Nanobody edits against a DUF1902 protein

The target is a DUF1902 domain-containing protein from Bacillota, possibly just one domain of the full protein. The site consists mostly of strands and loops, with aromatic side chains set among acidic ones.

Target sequence: MKKIKIFLDYQCCPLWAYDEEGELICNELIDELKNETEIEEILDDIQNTYDSLFVDNDIYFEYQGFENEEEKDAFLRKISRVIDLIQLKVGGIYIVENKVNV

Starting nanobody: QVQLQESGGGLVQAGGSLRLSCTTSGFTSDLVIMSWFRQAPGEEREFVGAINLFRGSTYYADSVKGRFTISRDNAKNTFYLQMNSLKTEDTAVYYCAARRPGGSSGLGEEDFAYWGQGTQVTVSS

The predicted pose of the binder on its target:
């Protein structure tokens, strides 16, 4: 089966889709989810939140992280929710894996 | 696995230019950041510059800003370090390095999982 891995990286979509050989298909909303507005909105929010944890300017590139555990926990719950929604829609076609480590 | 191989090192006079290449092979489709590091004799390995492969953003150490440029050739899985206005203090072994998504978020030596063997650059006066 194909795989969806939820990875966080700076200025990347959290959704990473791989073929059965393990090669990357895309780092964006897959065609099977193109009409799923809620999933798209949650993925955008996750990306924006994660990107906000970085300082990126002409002088520095630095990850600063969450200020407290409450914000981190809320973020992780949002990731769990989007994984559940993706699983419901495409879990028969894709294996969905949570690879987040913050 | 990812394999990285540097090439293009050599002897060059101060003020000259040199272009290093880093060729990647293996499972490379989701590499996110490629970087160059260098190590002079008796010194710790230091960051030179990096490119984010999805955005194209580049980052450089202060000591090389304006003189060095990182670029890529996606068709050949090759990444370049163009070194201009070379100085004797640029003498070092140069390494390319890479990482996948979901790992560390920095640009330090410990943030990269894959490393080449290095190529020697010697700048003479």
């Amino acid at each position: 089966m194909k795989k969806i891995k939820i990875f966080l990286d700076y200025q990347c979509c959290p959704l990473w889709a791989y073929d059965e050989e393990g090669e990357l298909i895309c780092n964006e909303l897959i065609d099977e989810l193109k009409n799923e507005t809620e999933i798209e909105e949650i993925l955008d929010d996750i990306q924006n939140t994660y990107d906000s944890l970085f300082v990126d300017n002409d002088i520095y590139f630095e990850y600063q992280g969450f200020e407290n555990e409450e914000e981190k926990d809320a973020f992780l719950r949002k990731i769990s929710r989007v994984i559940d929604l993706i699983q419901l829609k495409v879990g028969g076609i894709y294996i969905v894996e949570n690879k987040v480590n913050v | 696995q990812v394999q990285l191989q540097e090439s293009g090192g050599g002897l060059v006079q101060a003020g000259g230019s040199l272009r290093l290449s880093c060729t990647t092979s293996g499972f490379t489709s989701d590499l996110v950041i490629m970087s160059w590091f260098r190590q002079a004799p008796g010194e710790e390995r230091e960051f030179v510059g990096a490119i984010n492969l999805f955005r194209g953003s580049t980052y450089y150490a202060d000591s090389v800003k304006g003189r060095f440029t990182i670029s890529r050739d996606n068709a050949k899985n090759t990444f370049y370090l163009q070194m201009n206005s070379l100085k004797t203090e640029d003498t070092a072994v140069y390494y390319c390095a890479a990482r996948r998504p979901g790992g560390s978020s920095g640009l330090g030596e410990e943030d990269f999982a894959y490393w080449g063997q290095g190529t020697q650059v010697t700048v003479s006066s």

Numbering runs sequentially along each chain and follows no antibody scheme. The nanobody's CDR1 loop meets target W16, Y18, E23 and L24. CDR2 reaches target Q11, W16, D56 and F61, while CDR3 spans from target F7 and D9 to F61 and Y63. The structures and binding effects all come from modelling, so experiments could tell a different story. Each trial edits the template, meaning the best design so far.

1. What does F54->Y/Y59->F do in CDR2? Prediction: affinity decreases sharply. In the template, binder F54 rests against target W16, while binder Y59 hydrogen-bonds to target D56 and touches F61. One ring gains a hydroxyl and the other loses one. The variant cannot be placed reliably on the target, and this trial does not separate the two effects.

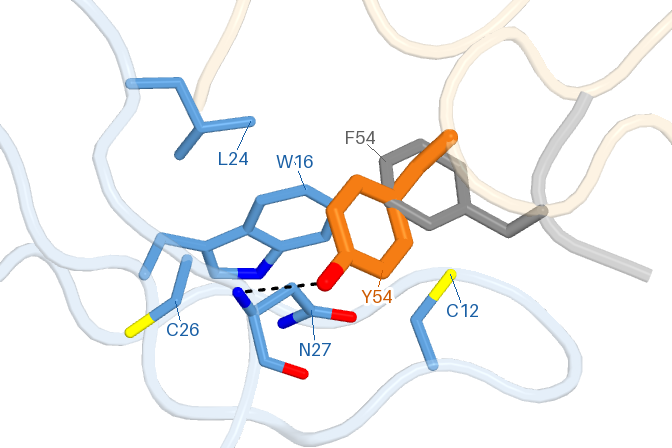
Close-up of F54->Y, with the old side chain gray, the new one orange, and target C12, W16, L24, C26 and N27 blue. In every panel, a dashed line is a polar contact in that particular model; the discussion ignores those that don't recur across predictions.

2. How does L107->E in CDR3 fare? Prediction: the variant is expected to be a much weaker binder. The leucine lies against target F61, and no dependable bound structure emerges with glutamate. A charged carboxylate is probably a poor partner for that nonpolar ring.

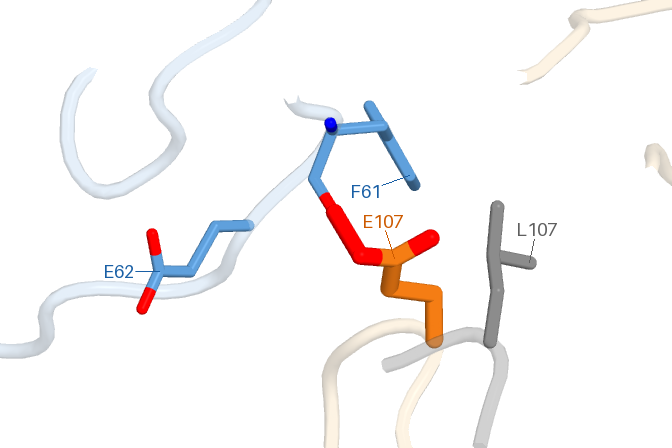
L107->E beside target F61 and E62.

3. What follows from P101->V, also in CDR3? Prediction: a large decrease in affinity. Proline nestles against target F7, D9 and W16, whereas the valine variant's position is uncertain. Both residues are nonpolar, so proline's ring shape or its restraint on the backbone may be what matters.

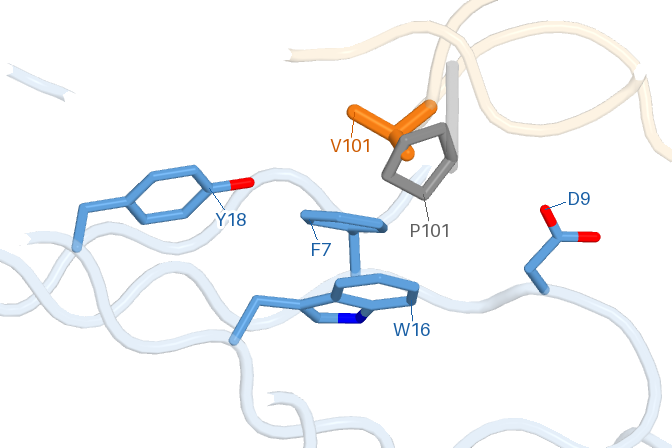
P101->V with target F7, D9, W16 and Y18.

4. What about I33->V/S104->G, in CDR1 and CDR3? Prediction: affinity increases, and both edits enter the template. Neither original residue touches the target steadily, nor does the new valine, and the glycine only grazes target D9. Elsewhere, binder V32 gains contact with D9, while binder G102 loses a backbone hydrogen bond to target L8. These contacts do not clearly explain the gain, and neither edit can be credited alone.

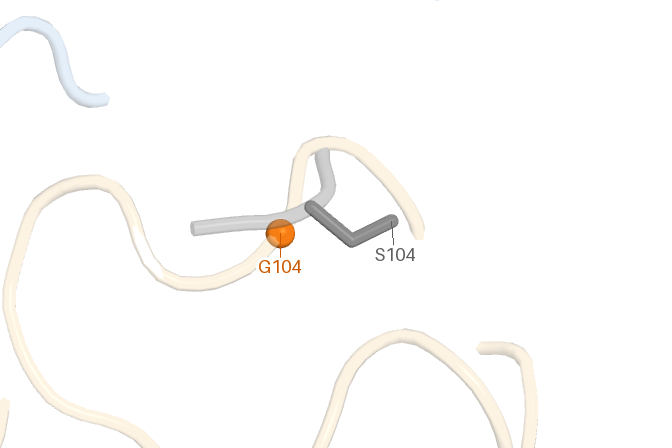
S104->G, with no target residue near enough to draw.

5. What does Y59->F do on its own? Prediction: this is expected to be a far weaker binder. Phenylalanine still meets target F61 but loses tyrosine's hydrogen bond and packing with target D56. Only the hydroxyl is removed, which suggests that its bond to the carboxylate is an anchor. The same loss could account for trial 1.

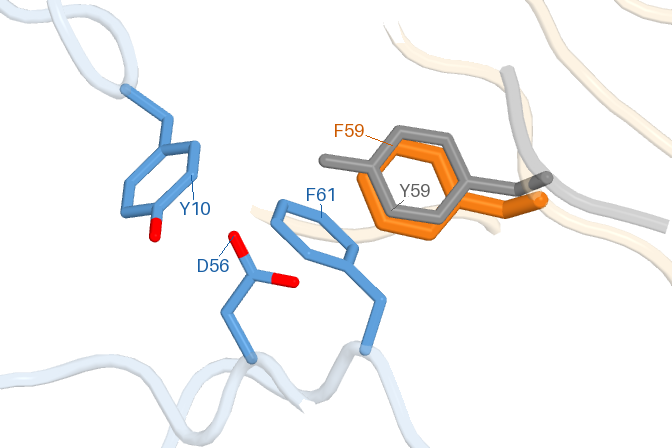
Y59->F near target Y10, D56 and F61.

6. How does CDR1 respond to D30->M? Prediction: affinity falls steeply. Aspartate hydrogen-bonds to target Y18 and lies against both Y18 and L24. With methionine, the binding arrangement is unresolved. The longer, nonpolar side chain is a poor hydrogen-bond acceptor and probably cannot replace that polar link.

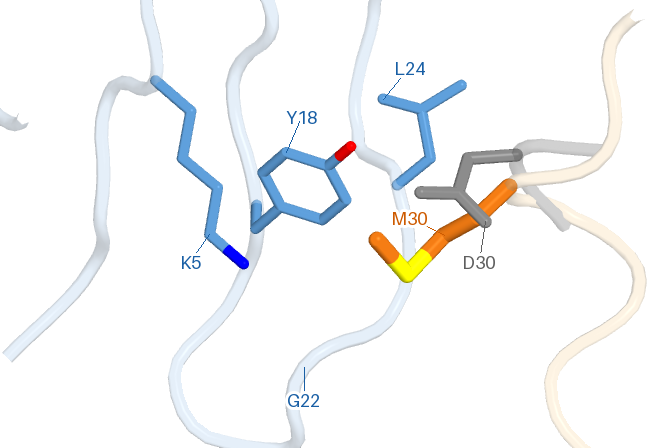
D30->M laid onto the earlier design's pose, with target K5, Y18, G22 and L24.

7. What happens with G104->K/L107->F in CDR3? Prediction: affinity decreases. Binder position 104 trades a glancing contact with target D9 for one with Y63, and phenylalanine meets target F61 as leucine does. The added bulk appears to bring no substantial new contact, but which edit causes the loss is unclear.

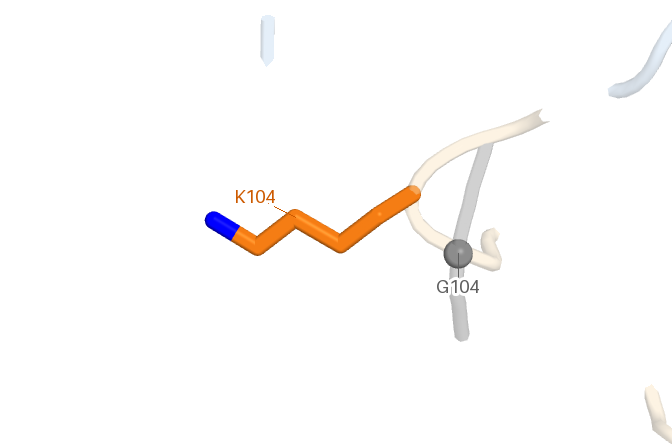
G104->K, with no target residue within drawing distance.

8. Where does S105->K in CDR3 lead? Prediction: the variant is expected to be a stronger binder, and it becomes the template. Serine touches target F54 and Y63. Lysine gives up the former, keeps Y63, reaches target V102 and hydrogen-bonds to the backbone of target N101. Binder V32 also picks up target W16. Lysine's length plausibly lets it lie along the ring while its amine reaches the end of the target chain.

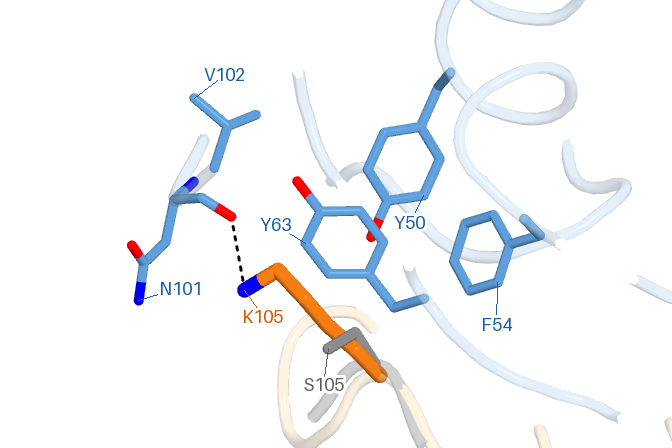
S105->K among target Y50, F54, Y63, N101 and V102.

9. What is the effect of F54->H/R55->Q in CDR2? Prediction: affinity is about unchanged, so the template stays. Binder F54 contacts target W16, L24 and N27, whereas histidine contacts C12 and W16. Glutamine stays against target Q11 without arginine's hydrogen bond to its backbone. Binder D30 gains contact with W16, and binder R99 loses its salt bridge to target D9. These changes may offset one another, or each may matter little.

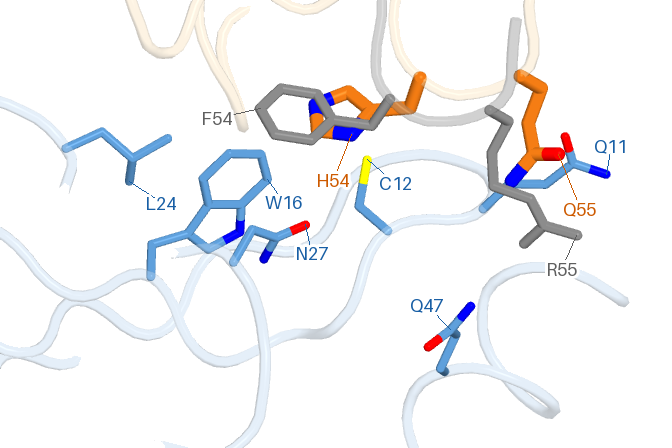
F54->H/R55->Q with target Q11, C12, W16, L24 and N27.

10. How does G102->Y play out in CDR3? Prediction: a weaker binder is expected. Glycine's backbone hydrogen bond to target D9 gives way to tyrosine contacts with target F7 and K99. Binder D30 gains a salt bridge to target K5, and binder K105 meets target F54. However, binder F27 loses its contact with target E23, binder S29 its hydrogen bond to E23, and D30 its packing against target Y18. The large ring seems to shift the fit as far away as CDR1.

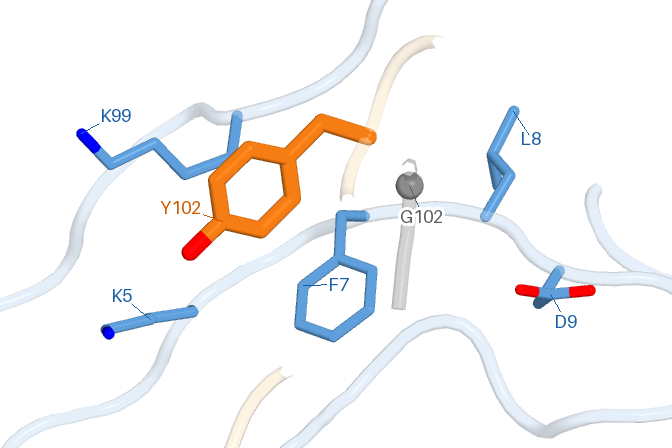
G102->Y alongside target K5, F7, L8, D9 and K99.

11. What does F54->W bring to CDR2? Prediction: affinity decreases. Tryptophan keeps phenylalanine's contacts with target W16 and L24 but loses N27, and binder V32 parts from W16. The double ring may fit this patch less well than a single ring.

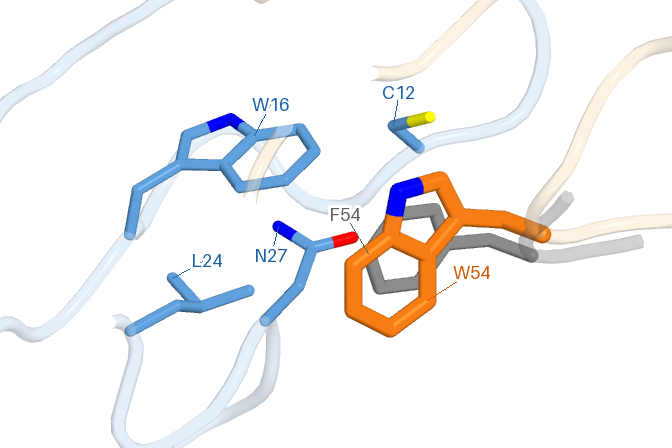
F54->W next to target C12, W16, L24 and N27.

12. What comes of K105->A/A113->D in CDR3? Prediction: the variant is expected to be a much weaker binder. Its placement is unreliable, but alanine is presumably too short for lysine's contacts with target Y63, N101 and V102. Binder A113 has no steady target contact, though an aspartate there could disturb the loop. Either edit may be responsible.

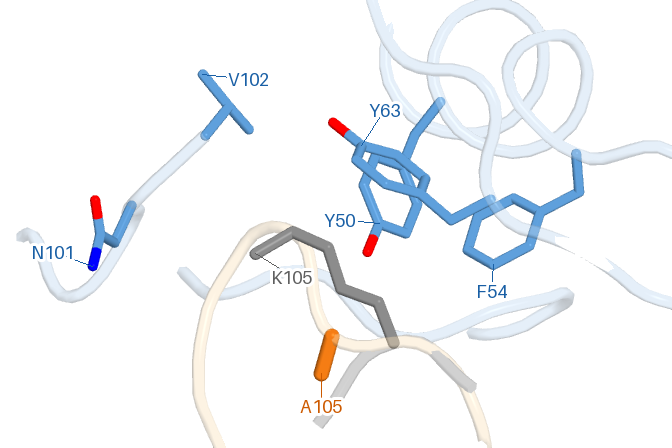
K105->A with target Y50, F54, Y63, N101 and V102.

13. How does CDR3 take G106->V? Prediction: affinity drops greatly. Glycine only brushes target F61, and the valine variant yields no trustworthy complex. So faint a contact explains little. The loop may need glycine's backbone freedom, or lack room for a branched side chain.

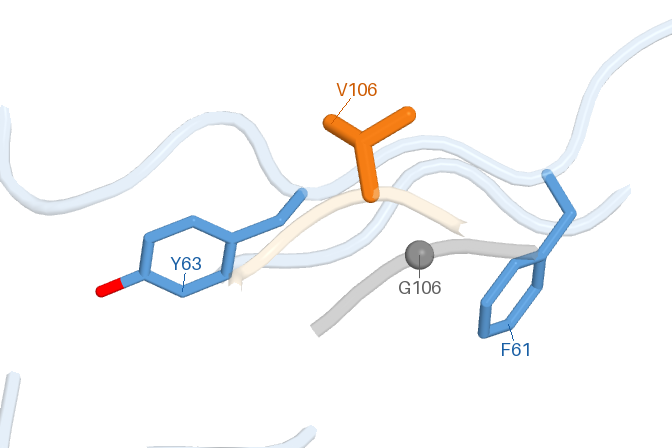
G106->V overlaid on the earlier design's pose, near target F61 and Y63.

14. What about Y59->N/K105->W, across CDR2 and CDR3? Prediction: a far weaker binder is expected. In the template, tyrosine engages target D56 and F61, and lysine engages target Y63, N101 and V102. The new contacts cannot be assigned with confidence. Asparagine lacks tyrosine's reach and ring, and tryptophan lacks lysine's flexibility and charge, so both could contribute.

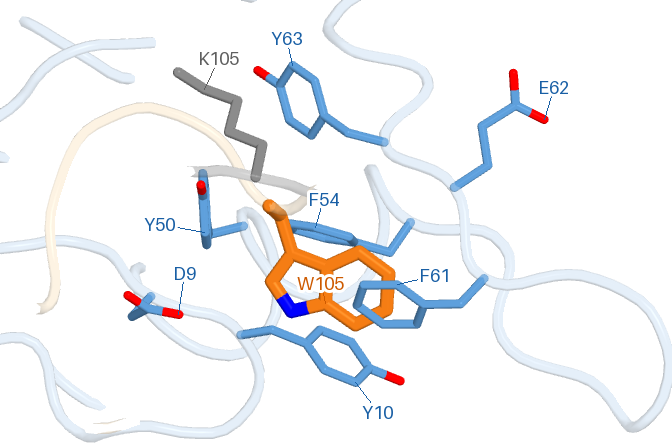
K105->W laid onto the earlier design's pose, with target residues including Y50, F54, F61 and Y63.

15. What does R55->A change in CDR2? Prediction: affinity increases, and the edit joins the template. Alanine still touches target Q11, although arginine's hydrogen bond to that backbone is gone. As trial 9 suggests, the bond seems dispensable. The contacts do not explain the gain, but holding a long, charged side chain here may cost more than it returns.

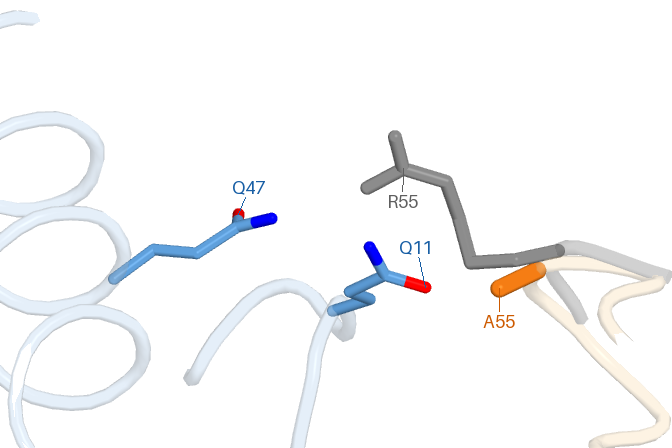
R55->A beside target Q11 and Q47.

16. How does G102->K fare in CDR3? Prediction: affinity decreases by a wide margin. Glycine bonds to target D9 through its backbone, while the lysine variant settles into no convincing position. A positive charge near D9 might look attractive, but this result and trial 10 suggest that a large side chain does not fit.

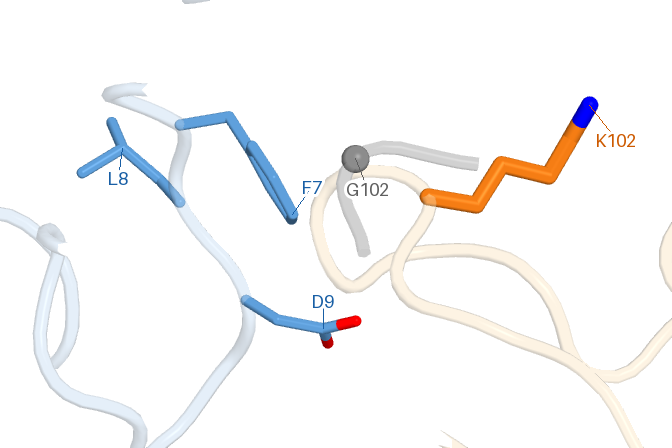
G102->K near target F7, L8 and D9.

The best design is the template from trial 15, carrying I33->V/R55->A/S104->G/S105->K. It is expected to be a much stronger binder than the start, and its interface is modelled with confidence.

Final sequence: QVQLQESGGGLVQAGGSLRLSCTTSGFTSDLVVMSWFRQAPGEEREFVGAINLFAGSTYYADSVKGRFTISRDNAKNTFYLQMNSLKTEDTAVYYCAARRPGGGKGLGEEDFAYWGQGTQVTVSS

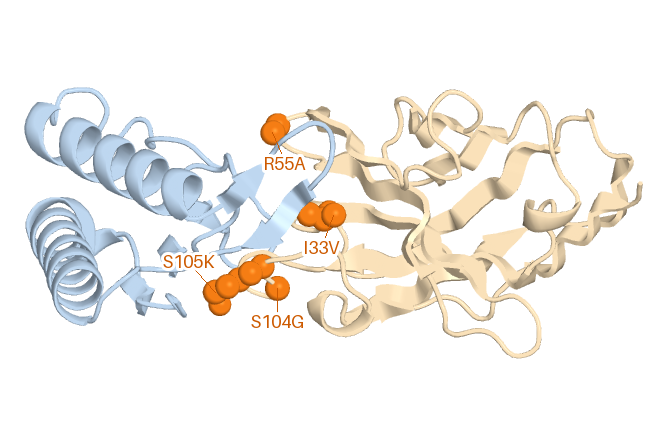
The final complex, with the target pale blue, the binder pale orange, and side chains that differ from the start as orange spheres.

What does this target want from a binder? The predictions favor well-placed polar links: binder Y59 with its hydroxyl on target D56, binder D30 bonded to target Y18, and binder K105 reaching the backbone of target N101. Around these, they favor nonpolar contact with the target's rings, using proline at binder position 101 against target F7 and W16, leucine at 107 against target F61, and a single ring such as phenylalanine at 54 against target W16.

Elsewhere on the binder, the predictions favor small residues: glycine at 102 and 106, alanine at 55, and valine at 33 paired with glycine at 104. They argue against bulk at 102 or 106, tryptophan at 54, glutamate at 107, valine at 101, and removing the hydrogen-bonding groups at 30 and 59.